Scientist: How does a small helical protein grip a site where greasy side chains lie among acidic ones? The target is a eukaryotic initiation factor 4E family protein from Parabasalia.

Target: MSIEKDGTLYREWTLWYLIPDRYTMKEAAWKDFLHPIADFDTIDKFWAAFNSIEKASLLPKGCRYYVFRKGILPLWEDHANISGHEVSIEHTIAKAKKPKVNDRWEDVLFSVIGESFPYSDKINGVEFTVRTETFKIGVWVSQTPYEVTNAISAELAKLIRWNTPVKVSEIKI

Starting 68-residue minibinder: MSELERILRRIQIMFEQFENNPKKSKDSSYRKRLRDVVEEADELAKEEGKEDDEEVVEFLEKVKKKLK

Co-folded model of the target and the binder:
Amino acid sequence: MSIEKDGTLYREWTLWYLIPDRYTMKEAAWKDFLHPIADFDTIDKFWAAFNSIEKASLLPKGCRYYVFRKGILPLWEDHANISGHEVSIEHTIAKAKKPKVNDRWEDVLFSVIGESFPYSDKINGVEFTVRTETFKIGVWVSQTPYEVTNAISAELAKLIRWNTPVKVSEIKI
Amino acid sequence: MSELERILRRIQIMFEQFENNPKKSKDSSYRKRLRDVVEEADELAKEEGKEDDEEVVEFLEKVKKKLK
């Protein structure tokens, strides 16, 4: 077991930022508001990118961060995502302690890029979204049997511990 | 990959930031989060029979020394 040899992650990831137009646009236009920030395949590159962006809980309403496998777009119409599932949990903004929200986002994110989730090879990426009244953390899972999504859901609940139910939603156009 | 290998990778990710960011290394919440993962790694090492694995022991001891 080579723990400290080179700090290489198991795969390459892309960090994305999404800024929706103030004047709501068609769903098909969402890719125009999706911006890649950085690619990384090592721990030090990850931190260089992650330390350069705003804390997730301070994002404006409607904005999102995504961290996805290089080559998979964080869009429902990407072939890797079609017919998969989003496993997510939400926390009411009014009740949230923002530093703790950032900590929970980090814990989930570290588990995704470190591949410590069960069935980690079925995880395409992870998102943080500021919705109207909630923060949302979601793990995007490829098309798999419900056994896989259930195991991932259980791990998400364990990492977050928000006392709100984990939601599983099918990714379809 | 074993559960121990996966959790050690999480520790590596956190420890890199800990070592290179003075604000994080002094942050009591970050230190507690890292300590909790290290404790989980210790239990997994026992369960998987890796208590005498030199790389595992050296790495965890290195992290524990910095957490003191």

Colleague: It has to cover nonpolar surface without stranding charges away from water. All structures and binding outcomes here come from computation, not measurement.

Scientist: The first variant combines I13→M and V56→I. Binder I13 rests against target I43, W47, F110 and I113, while V56 only grazes the target's first residues.

Colleague: Predicted binding is much weaker, with no reliable pose. Flexible methionine may fit that hydrophobic patch poorly, but either edit could be responsible.

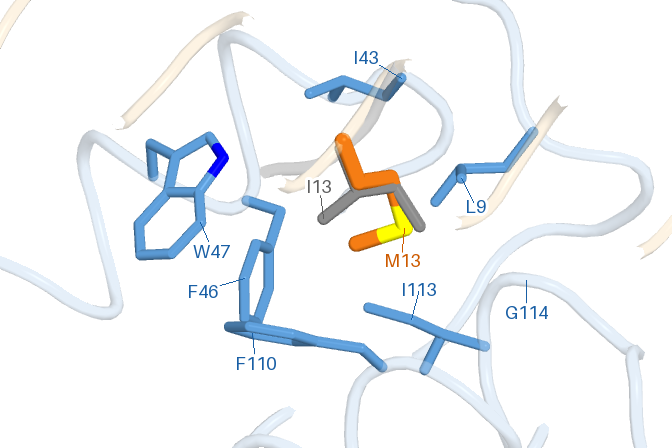
I13→M near target I43, W47, F110 and I113, with the old side chain gray, the new orange and the target blue. Each close-up shows one of several predicted models, with close polar atoms joined by dashes; only those that persist from model to model count as bonds in the text.

Scientist: Next, from the start again, are R9→H and E40→I. R9 touches target Y10 and G114 and hydrogen-bonds to the T8 backbone; E40 pairs with target K158.

Colleague: Predicted affinity is lower. H9 keeps the packing but lacks the hydrogen bond, and I40 makes no lasting contact. Either lost polar link could matter.

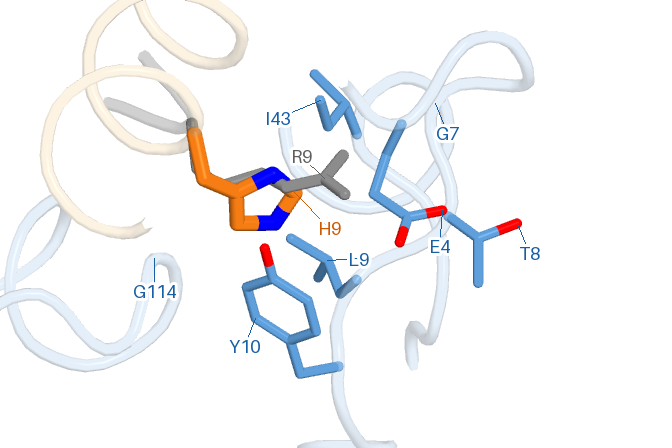
R9→H beside target T8, Y10 and G114.

Scientist: What about R9→E with R33→H? R9 has those same partners, and R33 forms salt bridges with target D103, E106 and D107.

Colleague: Predicted binding is sharply reduced, and no dependable pose emerges. Removing two positive charges and adding a negative one probably suits this acidic surface badly.

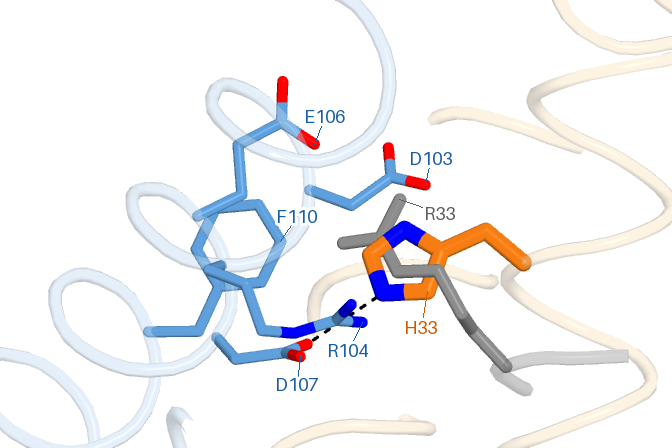
R33→H near target D103, E106 and D107.

Scientist: And E16→S with R33→Q? E16 lies on target I43 and W47, and R33 meets the acidic cluster.

Colleague: Predicted affinity is far lower. S16 touches I43 and hydrogen-bonds to W47, but Q33 has no stable partner, and binder I13 loses W47. The missing salt bridges are a plausible cause, though not an isolated one.

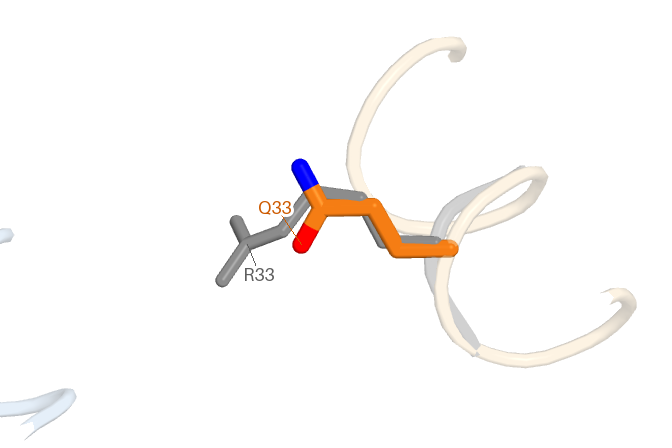
R33→Q, with the old binder overlaid on the new pose and no target residue close enough to draw.

Scientist: Then I13→K and E55→M. I13 occupies the hydrophobic patch, and E55 just brushes target M1, S2 and I3.

Colleague: The complex has no trustworthy pose, and predicted binding is much weaker. Burying lysine's charge is the likelier problem.

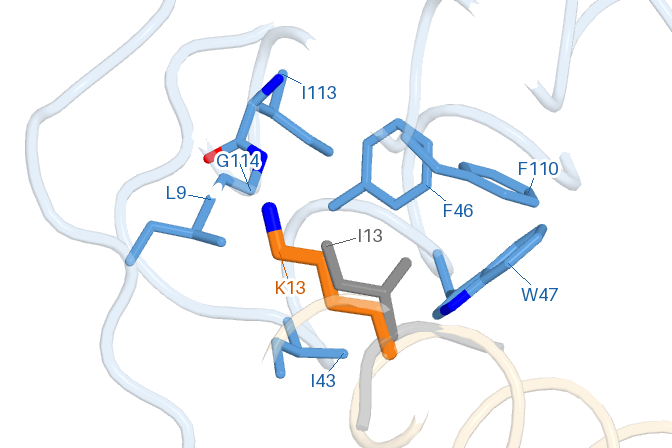
I13→K, overlaid on the earlier pose, near target I43, W47 and F110.

Scientist: What does L4→H do alone? L4 has no consistent target contact.

Colleague: Predicted binding is essentially unchanged, so L4 stays. H4 finds no partner either. Binder F59 and K62 lose target E4, suggesting those contacts are dispensable.

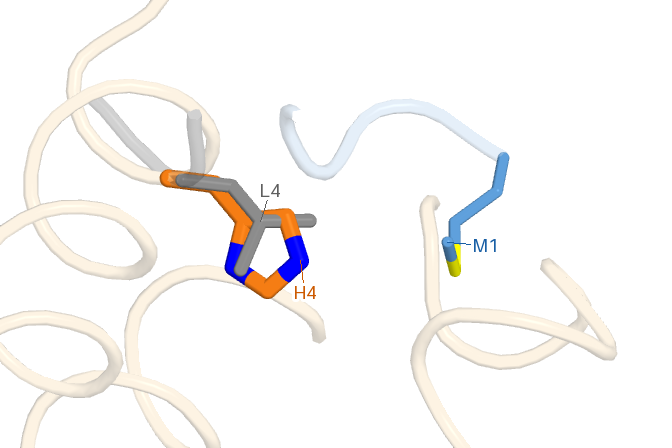
L4→H near target M1.

Scientist: Now I13→E and F59→E. I13 sits among the nonpolar residues, and F59 leans on target I3 and E4.

Colleague: Predicted affinity falls steeply, without a credible pose. One carboxylate would face hydrophobic surface and the other an acid, so both could hurt.

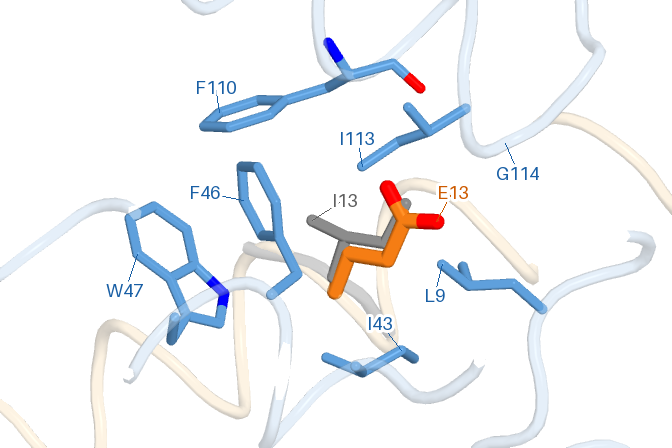
I13→E, overlaid on the earlier pose, near target I43, W47 and F110.

Scientist: How about E16→Y with K62→R? E16 contacts target I43 and W47, and K62 pairs with target E4.

Colleague: Predicted binding is stronger, and both edits enter the best design so far. Y16 spans I43, D44 and W47, while R62 has no regular partner here. An aromatic ring plausibly covers this surface better than a carboxylate, though the edits come together.

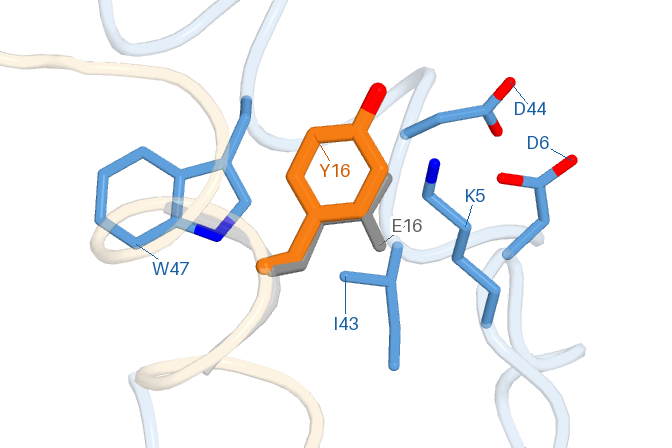
E16→Y beside target I43, D44 and W47.

Scientist: On that design, Y16→I replaces the ring touching those residues.

Colleague: Predicted affinity is lower, so tyrosine stays. I16 reaches only I43. Hydrophobicity alone seems insufficient, and the ring's breadth probably matters.

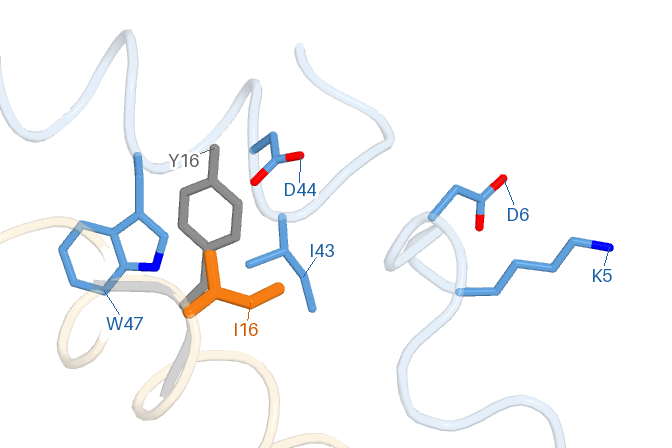
Y16→I near target I43, D44 and W47.

Scientist: Next come R9→W and Q17→N. R9 lies by target T8, Y10 and G114; Q17 touches target W47 and hydrogen-bonds to N51.

Colleague: Predicted binding is greatly reduced. The binder adopts a different pose, with W9 on target W47 and N17 by target L9 and Y10. Tryptophan may not fit arginine's place, but the rearrangement obscures the cause.

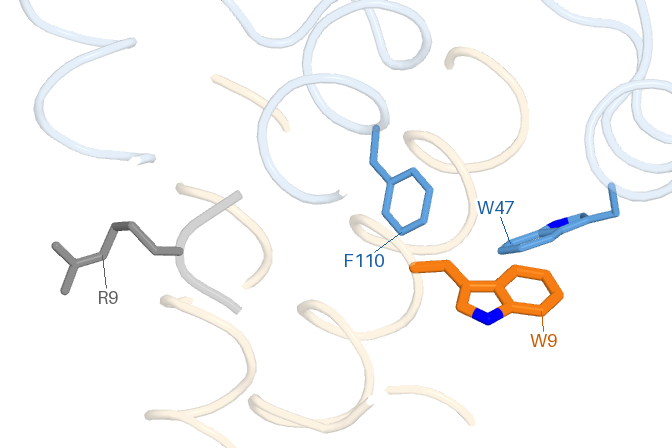
R9→W near target W47 and F110, with the old binder overlaid on the new pose.

Scientist: And I13→T alone? I13 now contacts target L9, I43, F46, W47, F110 and I113.

Colleague: Predicted binding is far weaker. T13 keeps the other partners but loses L9 and I113. Threonine is branched like isoleucine, yet smaller and polar, so it probably underfills the pocket and buries a hydroxyl.

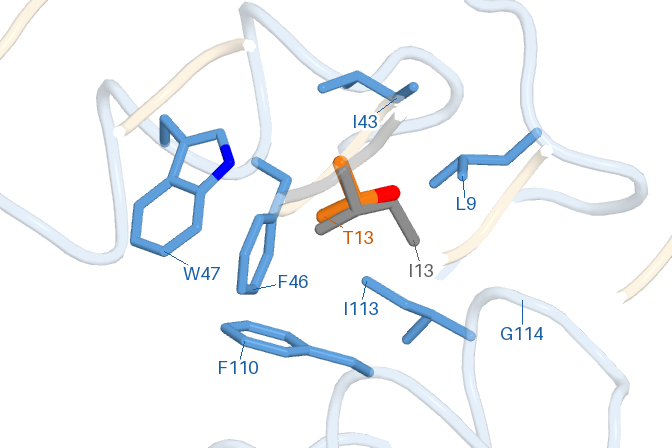
I13→T among target L9, I43, F46, W47, F110 and I113.

Scientist: What of Q17→A with L34→F? Q17 meets target W47 and N51, while L34 has no regular target contact.

Colleague: Predicted affinity is about the same, and neither edit is kept. A17 still touches W47, F34 finds no partner, and binder K24 gains W47 and a salt bridge to target E106. The N51 hydrogen bond appears expendable.

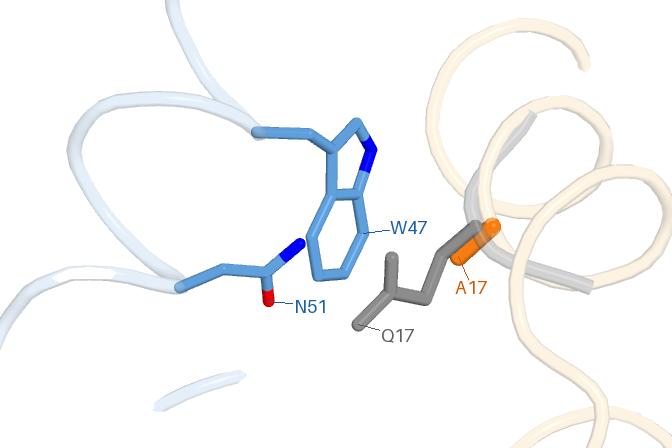
Q17→A near target W47 and N51.

Scientist: Then L8→H and Q17→L. L8 touches target M1, and Q17 again has W47 and N51.

Colleague: Here predicted binding is reduced. H8 shifts to target I3, and L17 retains only W47. These contacts don't reveal which edit costs more.

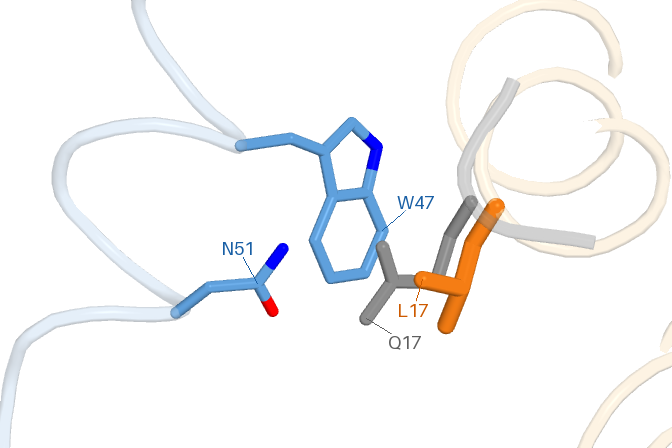
Q17→L near target W47 and N51.

Scientist: How do L8→Y and S29→Y fare? L8 rests on target M1, and S29 hydrogen-bonds to target D103.

Colleague: Predicted affinity is much lower. Y8 touches target I3, while Y29 lies against D103 and hydrogen-bonds to target R104. Either ring might crowd the interface, but the contacts don't explain so large a drop.

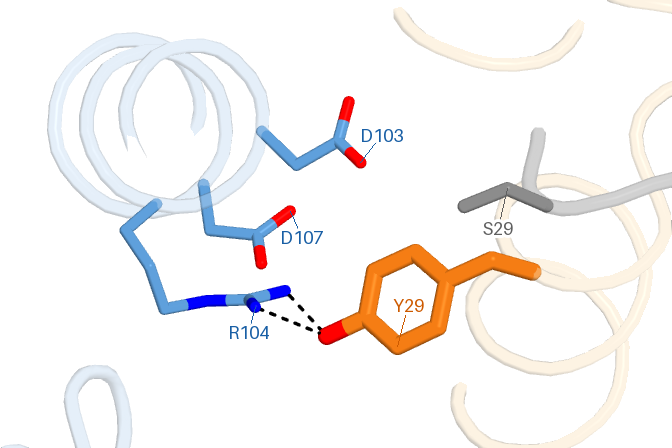
S29→Y near target D103, R104 and D107.

Scientist: Now E5→D with Q17→A. E5 touches target M1, and Q17 contacts W47 and N51.

Colleague: Predicted binding is improved, and both join the best design so far. D5 makes a backbone hydrogen bond with target Y10, A17 sits on W47, and binder K24 again gains W47 and E106. The earlier alanine variant was neutral, which hints at D5, but it also carried F34, so credit remains uncertain.

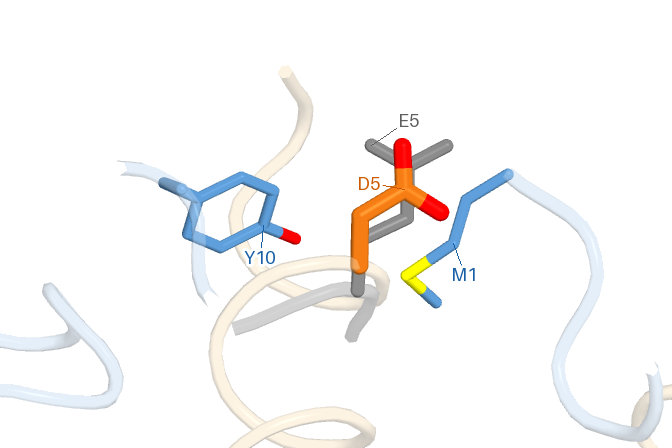
E5→D near target M1 and Y10.

Scientist: What about M1→P? The binder's M1 lies against target Y10.

Colleague: Predicted affinity is higher, so proline is carried forward. P1 keeps that contact, binder R6 gains a salt bridge to target E115, and binder Q12 bonds to the target D6 backbone. Proline's rigidity may steady the start of the helix.

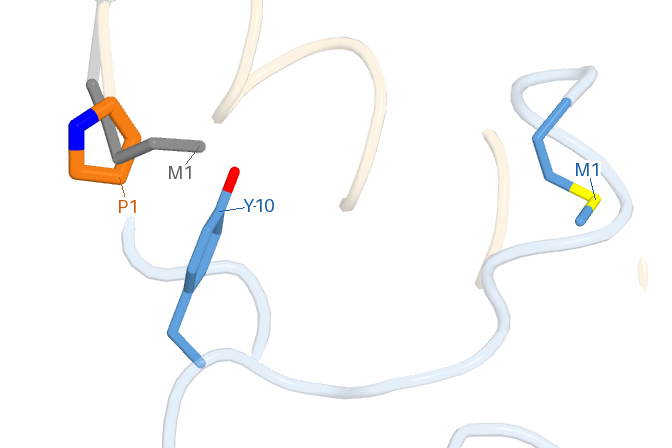
M1→P near target M1 and Y10.

Scientist: And R6→H? R6 touches target E115 and S116, with that salt bridge and hydrogen bonds to S120 and the E115 backbone.

Colleague: Predicted binding hardly changes, and arginine stays. H6 lacks the salt bridge and S120 bond but adds target Y10 and a bond to the G114 backbone, which may compensate.

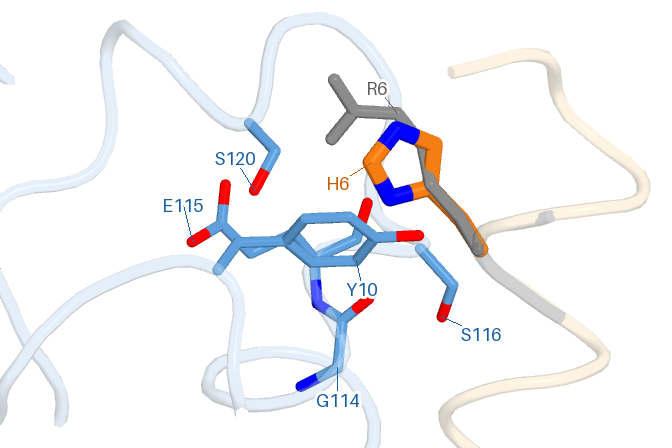
R6→H near target Y10, G114, E115 and S116.

Scientist: What happens with Q12→R? Q12 touches target I3 and hydrogen-bonds to the I3 and D6 backbones.

Colleague: Predicted affinity stays level, so Q12 remains. R12 preserves those bonds and also leans on D6. Either side chain can donate to backbone carbonyls, so the charge apparently adds little.

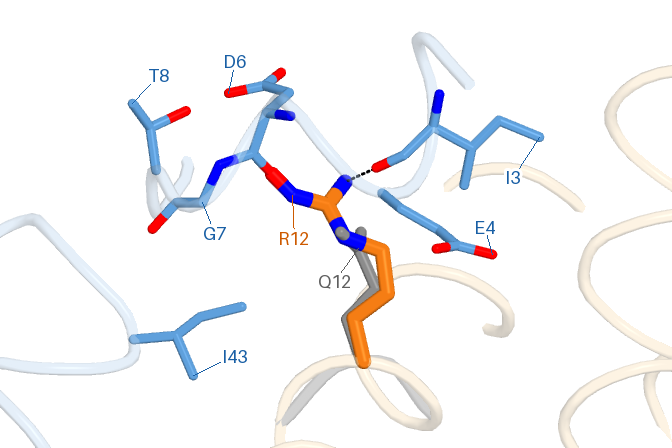
Q12→R near target I3 and D6.

Scientist: Which design is best overall?

Colleague: The one carrying M1→P, E5→D, E16→Y, Q17→A and K62→R. Its predicted binding is far stronger than the start's, with a confidently modelled interface in which R62 does pair with target E4.

Final design: PSELDRILRRIQIMFYAFENNPKKSKDSSYRKRLRDVVEEADELAKEEGKEDDEEVVEFLERVKKKLK

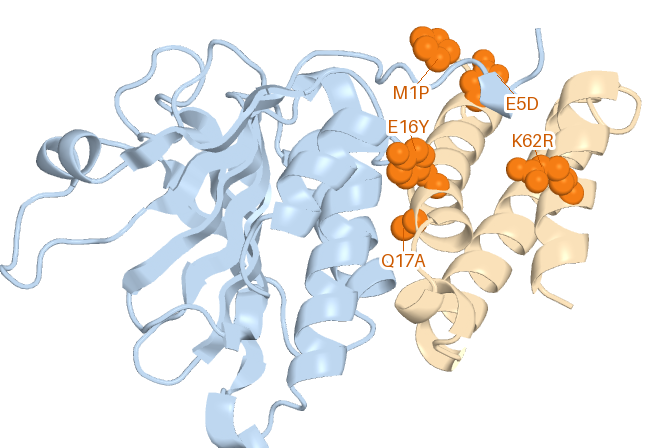
The final complex, target pale blue and binder pale orange, with side chains that differ from the start as orange spheres.

Scientist: So what does this target want from a binder?

Colleague: The predictions favor isoleucine at binder position 13, filling the pocket around target I43, W47 and F110, with a broad aromatic ring at 16 beside it. They favor keeping R9 by target T8 and Y10, and R33 against target D103, E106 and D107, although those arginines change only in paired edits. Proline suits position 1, and D5 with A17 works as a pair. Position 6 accepts arginine or histidine, and 12 glutamine or arginine. They disfavor polar or charged side chains at 13, trading the ring at 16 for isoleucine, stripping positive charge from 9 and 33, and placing tyrosines at both 8 and 29.